Designing a minibinder for phage regulatory protein Rha

The target is phage regulatory protein Rha from Eubacteriales, or possibly one domain of it: MNELTVINHNGQLLIDSREVARITDKDHSNLMRDIRGYIDILDTPDSNLKAANFFIESTYMDRQNQERRCYLLTRKGCDMVANKMTGEKGGEMI

The starting binder is: NEIKISERTVRRVARRVARRLRRAARRRGGALSRPERRAEIDRIAEEYSERFEFFGLLIALVGLLALL

Predicted complex (target, then binder):
């Protein structure tokens, strides 16, 4: 697949977490776990930051026709994933 | 509604980002560290998002592909 798919939801541009996992060569289940953690960090009282501005919960049907969860990432969501991946590598080293 | 973005388009954006990174490195008199490169990519994405959300998204994806 030599194409990247972007979803237009009512004028908002989003990328499916499965696409993000594919292009970053990361396990989708691991990415889902990471995103849930980022959402927990974003949901703070009195913050102008809302998790929905980064990640939108969605679903898809897998090859066994079972409904599975995924996220649709905004630009800010993509930035956060990229920064956290970079920080995780740097943090592990120091 | 889906939008398909070719690999050629992504590479074009990546080359533009690379040029911006080289300029930033020259201004600092040396190569950017990994955190500095990441910060510059994030700044570029934010700049484009203020005017065109689509281009900001593309630049963020370039940063994801680089995994710097």
């Amino acid at each position: 697949m030599n194409e990247l798919t972007v979803i237009n939801h009512n004028g908002q541009l989003l990328i499916d977490s499965r696409e993000v996992a594919r292009i970053t060569d990361k396990d989708h289940s691991n990415l889902m776990r990471d995103i849930r953690g980022y959402i927990d960090i974003l949901d703070t009282p009195d913050s102008n930051l809302k998790a929905a501005n980064f990640f939108i919960e969605s679903t898809y049907m897998d090859r066994q026709n079972q409904e599975r969860r995924c996220y649709l990432l905004t630009r800010k969501g993509c930035d956060m994933v990229a920064n956290k991946m970079t920080g995780e590598k740097g943090g592990e080293m120091i | 509604n889906e939008i398909k973005i070719s690999e050629r388009t992504v590479r074009r954006v990546a080359r533009r980002v690379a040029r911006r990174l080289r300029r930033a490195a020259r201004r600092r008199g040396g190569a950017l560290s990994r955190p500095e490169r990441r910060a510059e990519i994030d700044r570029i994405a934010e700049e484009y998002s203020e005017r065109f959300e689509f281009f900001g998204l593309l630049i963020a994806l370039v940063g994801l592909l680089a995994l710097l």

All structures and binding effects described here are computed predictions, not experimental findings.

Step 1. Is I5R/E53Y expected to improve the starting binder, or is it a liability?

Prediction: It is a liability. The edits put a charge in the binder's N-terminal strand and an aromatic ring in its third helix. Neither design can be placed reliably on the target, so contacts cannot explain the result. The starting binder remains the parent sequence, the best design so far, on which the next edits are made.

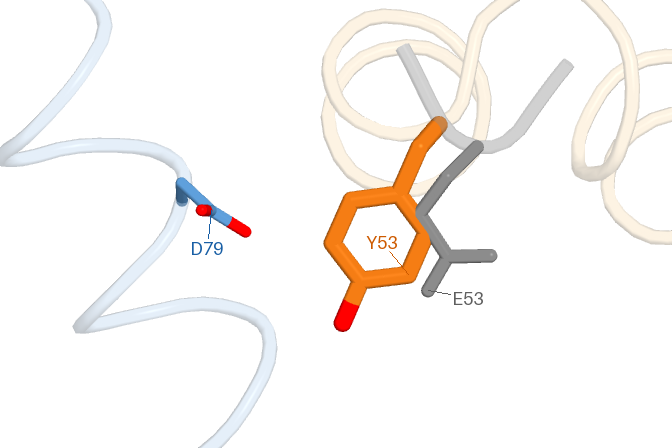
E53Y near target D79, with the old binder laid onto the new pose, the old side chain gray, the new one orange and the target residue blue. Throughout, dashed lines are the polar contacts of just the one model drawn; the description keeps to bonds found in a majority of the models.

Step 2. Does S6P/F54L/L68N hurt or help predicted binding?

Prediction: It helps, and the binder now has a credible position on the target. Binder P6 grazes target N2, L54 in the third helix rests against target L13, and the terminal N68 meets target T24. Leucine against leucine is a plausible hydrophobic match, though no single edit can be credited. All three are kept.

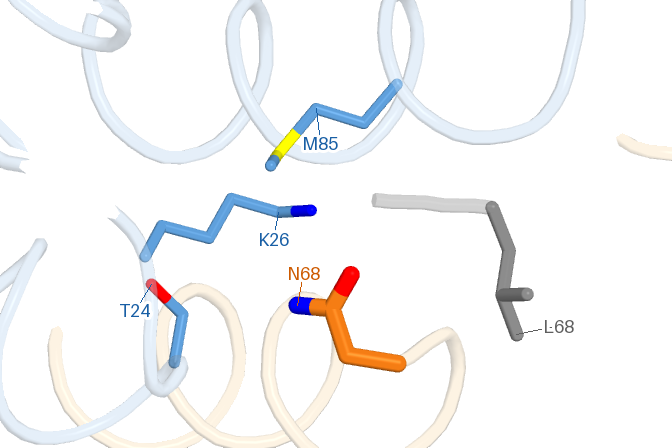
L68N with target T24, K26 and M85, the old binder overlaid on the new pose.

Step 3. Does the N1S/D42A variant lose or gain modelled affinity relative to the parent sequence?

Prediction: It gains affinity. Binder residue 1 keeps its backbone hydrogen bond to target N8, which needs no particular side chain. In the second helix, D42 only brushes target R75, while A42 brushes both R75 and D79. Removing a negative charge near the acidic D79 may contribute. Both edits carry forward.

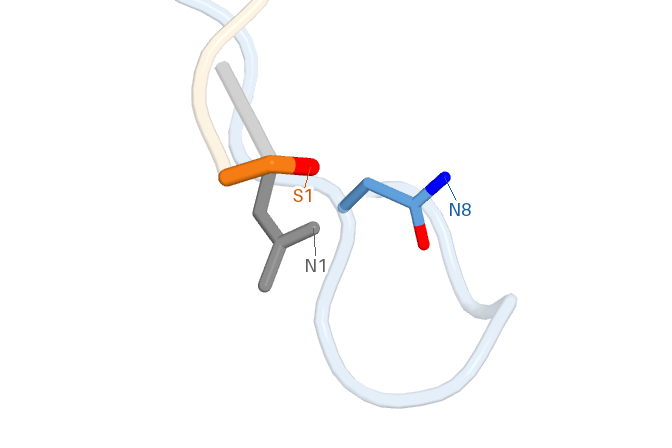
N1S beside target N8.

Step 4. What consequence does E7F have for predicted binding?

Prediction: Binding becomes stronger. At the start of the binder's first helix, either residue forms a backbone hydrogen bond with target N2, but phenylalanine also lies against that residue. The broad ring apparently more than repays two lost contacts, binder I5 with target L4 and binder V10 with target M1. E7F is kept.

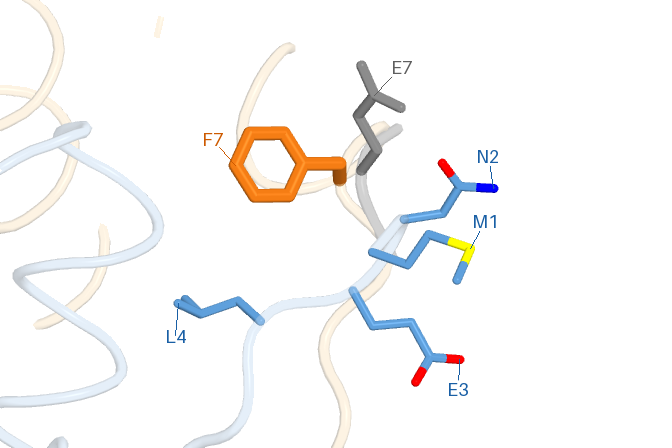
E7F with target M1, N2, E3 and L4.

Step 5. Could I5V/R38A give the binder a tighter hold in the model?

Prediction: Yes, a tighter hold. Valine, like isoleucine, suits a strand, and binder position 5 keeps its backbone pairing with target L4. In the second helix, R38 leans on target N83, which A38 scarcely reaches. No new contact accounts for the gain. Both edits join the parent sequence.

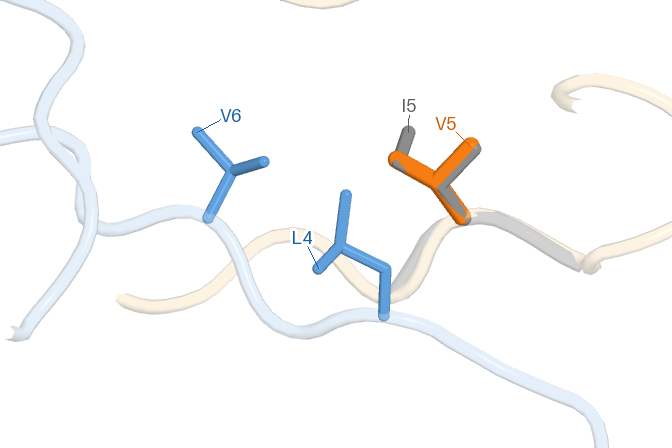
I5V beside target L4 and V6.

Step 6. Is this binder improved by R34Y/E53K/A60E?

Prediction: It appears not; binding worsens greatly. Binder Y34 still touches target T86 but lacks arginine's hydrogen bonds to it and to the backbone of A82 and N83. Binder K53 stays against target L13 but loses glutamate's hydrogen bond to its backbone.

Binder A60 lightly touches target R75, C78 and D79, whereas E60 presses in, forming a salt bridge with R75 but bringing its charge close to the acidic D79. Binder S49 and A45 lose contacts with target R75, as does binder L64 with target C78. Crowding, repulsion and lost hydrogen bonds may together outweigh the gains, which include a salt bridge from binder E46 to R75. The edits are dropped.

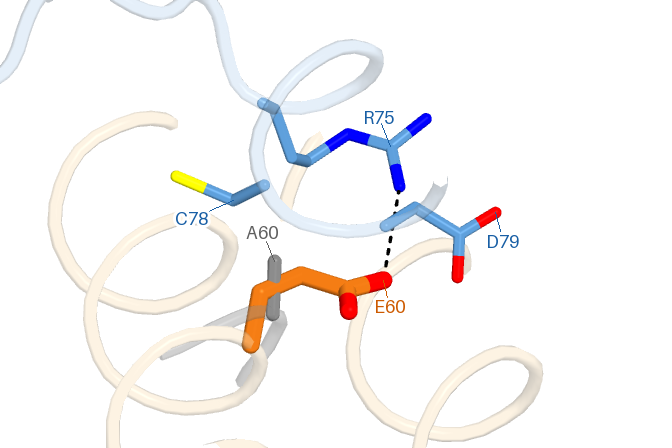
A60E with target R75, C78 and D79.

Step 7. Does L61I/L64F improve computed binding, or is it a liability?

Prediction: It is a serious liability. In the binder's third helix, I61 meets target L4 and I15 just as leucine does. Binder L64 sits against target C78, V81 and A82, while F64 leaves C78 and extends to V20, T24 and K26. Neighboring binder L65 loses target I23. The ring may be too bulky here despite its wider reach, although the branching of I61 could also matter. The parent sequence stands.

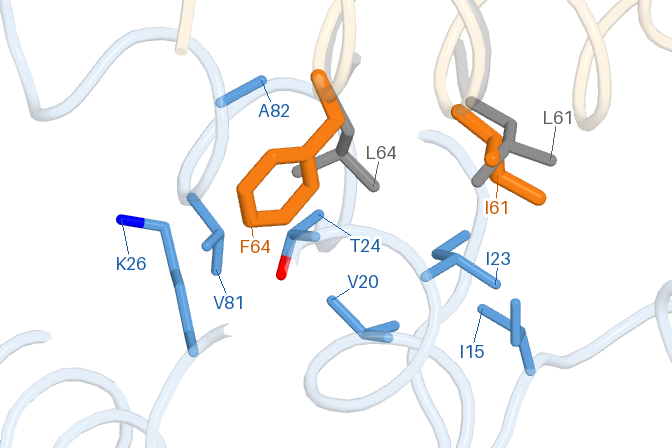
L64F and L61I with target I15, V20, I23, T24, K26, V81 and A82.

Step 8. Is P6S/L54R predicted to hurt or help binding?

Prediction: It hurts badly. Binder position 6 keeps its faint contact with target N2 and E3. Binder L54 touches target V6 and L13, but R54 retains only L13, and binder L61 loses target L4. A long, charged side chain probably suits this hydrophobic strand surface poorly, though losing the rigid proline may add to the cost. Neither edit is kept.

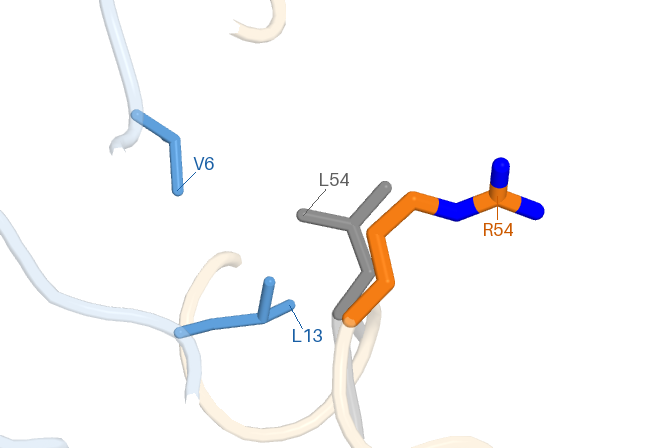
L54R with target V6 and L13.

Step 9. Relative to the parent sequence, does P35A/L64V lose or gain predicted affinity?

Prediction: It gains affinity. Binder position 35, in the second helix, has no lasting target contact either way. Binder V64 covers the same target residues as leucine, C78, V81 and A82. A compact side chain may fit more easily, consistent with the phenylalanine result, but P35A could also act through the binder's fold. Both are kept.

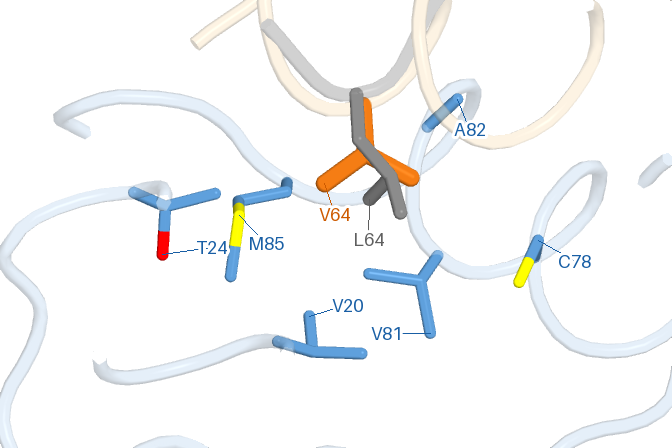
L64V with target V20, T24, C78, V81, A82 and M85.

Step 10. What does K4T/F7H/A60L do to modelled binding?

Prediction: Binding becomes much weaker. Binder T4 keeps target E3 but loses lysine's packing and hydrogen bond with target T5. Binder H7 still touches target N2 without the backbone hydrogen bond. Binder L60 reaches beyond alanine's partner, target R75, to C78 and D79, while binder R34 shifts from target A82 and N83 toward T86, K89 and G90. Looser strand pairing and excess bulk at position 60 are both plausible causes. The edits are discarded.

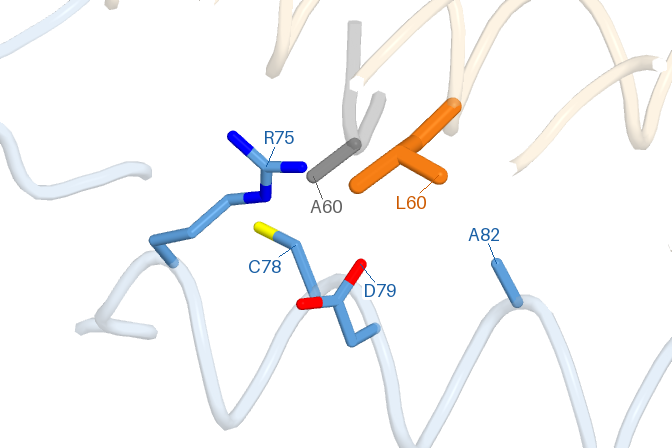
A60L with target R75, C78, D79 and A82.

Step 11. Could F55G tighten the binder's predicted hold on the target?

Prediction: No, the hold stays similar. Although it is next to L54 in the binder's third helix, position 55 makes no consistent target contact with either residue, which probably explains why the ring is dispensable. The parent sequence retains F55.

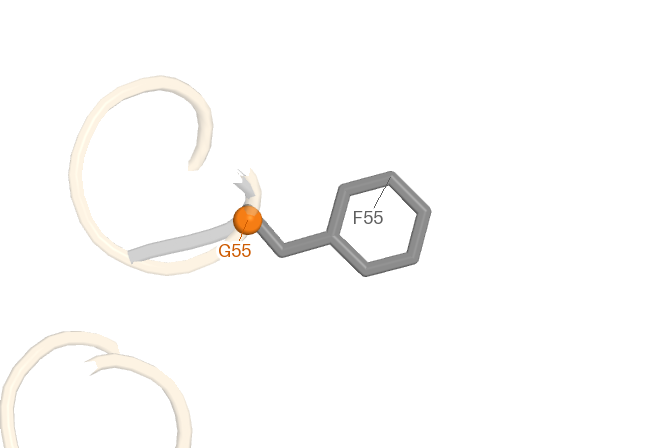
F55G, with no target residue close enough to draw.

Step 12. Is the binder improved by Y48T/E53P/L65I?

Prediction: It appears so. Binder position 48 stays out of steady contact. Binder P53 loses glutamate's hydrogen bond to the backbone of target L13 and now only skims that residue. Binder I65 keeps target I23 but gives up T24, and binder S49 loses its hydrogen bond to target R75. These losses do not explain the gain; proline may help shape the start of the third helix, but that is conjecture. All three edits carry forward.

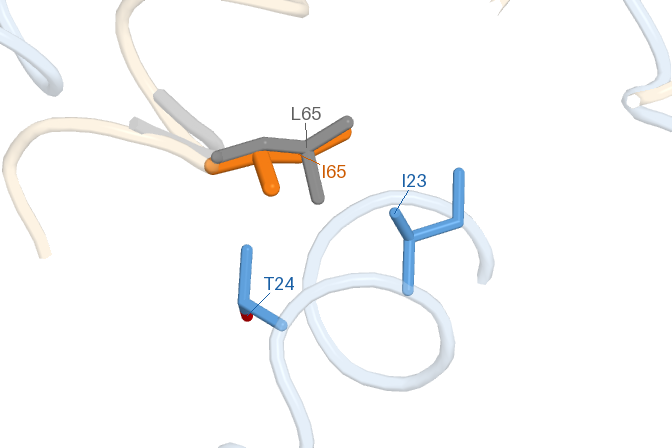
L65I with target I23 and T24.

Step 13. Does A42G improve predicted binding, or is it a liability?

Prediction: Neither; it is about neutral. Binder A42 rests its methyl group on target D79, which glycine hardly touches. That contact seems to matter little, suggesting that any benefit of D42A comes from removing aspartate. A42 stays.

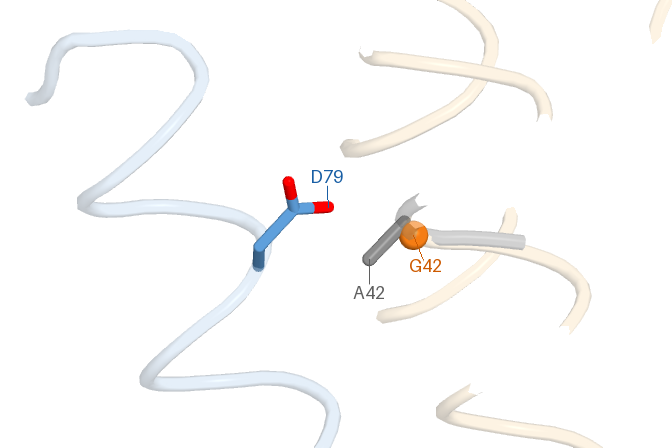
A42G beside target D79.

Step 14. Does E2A/I3V/I65V hurt or help binding in the model?

Prediction: Neither. Binder A2 trades glutamate's packing against target T5 for glancing contact with T5 and V6. Binder V3 preserves the backbone hydrogen bond to target V6, and binder V65 still meets target I23. The smaller side chains are probably tolerated because strand pairing and hydrophobic contact survive. The parent sequence is unchanged.

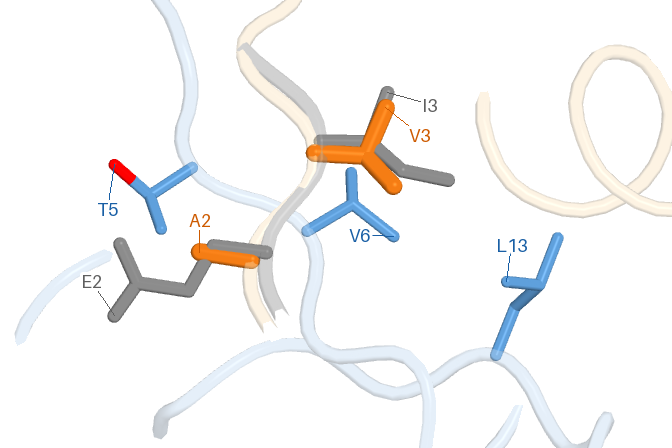
I3V and E2A with target T5, V6 and L13.

Step 15. Is the E2L/R34T variant expected to lose or gain affinity?

Prediction: Neither gain nor loss. Binder L2 keeps target T5 and adds I7. Binder T34 touches target T86 in place of arginine's hydrogen bonds to the backbone of A82 and N83, and binder L67 loses target A82. Either those bonds are dispensable or the new strand contact offsets them. The edits are not adopted.

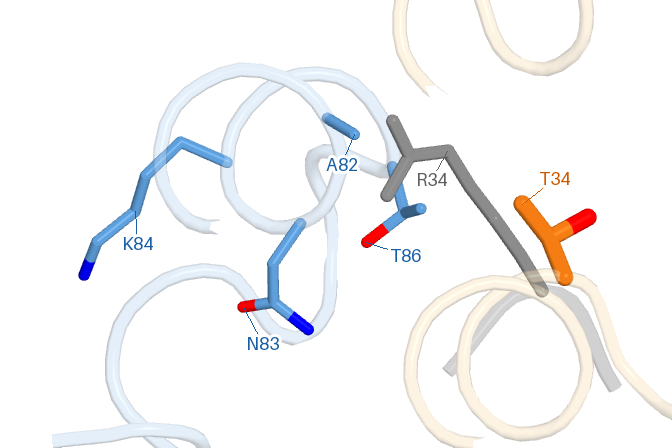
R34T with target A82, N83, K84 and T86.

Step 16. What consequence does V5H/A60D/L61F have for computed binding?

Prediction: Binding becomes far weaker. In the parent sequence, binder V5 pairs with target L4, binder A60 meets target R75, and binder L61 covers target L4 and I15. The variant has no reliable placement, so its contacts cannot be read. Larger rings near L4 and an acid near target D79 are possible causes. The edits are dropped.

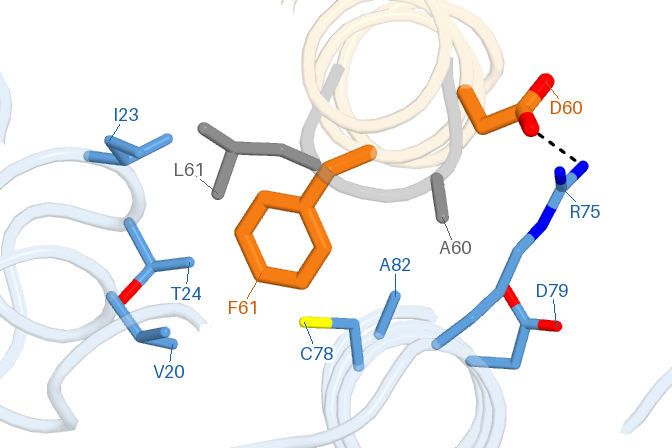
L61F and A60D with target V20, I23, T24, R75, C78, D79 and A82.

The best design overall comes from step 12, with a confidently modelled interface and far better predicted binding than the start. It carries N1S/I5V/S6P/E7F/P35A/R38A/D42A/Y48T/E53P/F54L/L64V/L65I/L68N, and its sequence is: SEIKVPFRTVRRVARRVARRLRRAARRRGGALSRAERAAEIARIAEETSERFPLFGLLIALVGVIALN

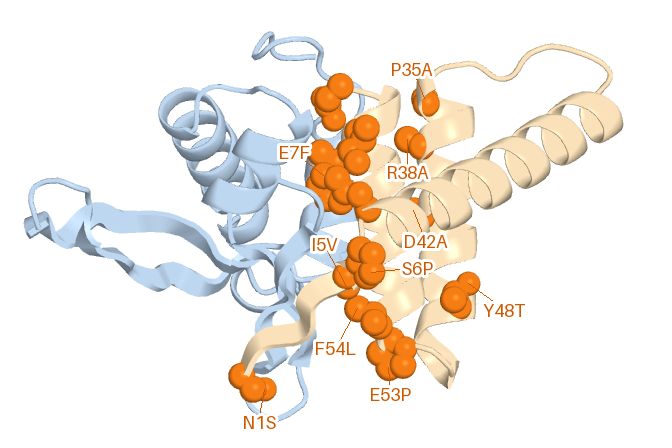
The whole final complex, with the target pale blue, the binder pale orange and side chains that differ from the start as orange spheres.

What does this target want from a binder?

The predictions favor a strand paired with the target's N-terminal segment, with binder positions 1, 3, 5 and 7 bonding through their backbones to target N8, V6, L4 and N2. Valine or isoleucine suits positions 3 and 5, and K4 adds a hydrogen bond to target T5. Phenylalanine at position 7 is the only gain traced to a single edit.

They also favor a third helix with modestly sized hydrophobic side chains. Binder L54, L57 and L61 cover target L4, V6, L13 and I15, though L57 is never varied. Binder A60 fits beside target R75, V64 against target C78, V81 and A82, and isoleucine or valine at 65 against target I23. The second helix appears more forgiving, accepting small residues at 38 and 42.

The predictions disfavor larger or acidic residues at binder position 60, arginine at 54, phenylalanine at 64, and isoleucine or phenylalanine at 61. Each appears only alongside other edits, so the firmest warning is for position 60, where every replacement of alanine accompanies a large predicted loss.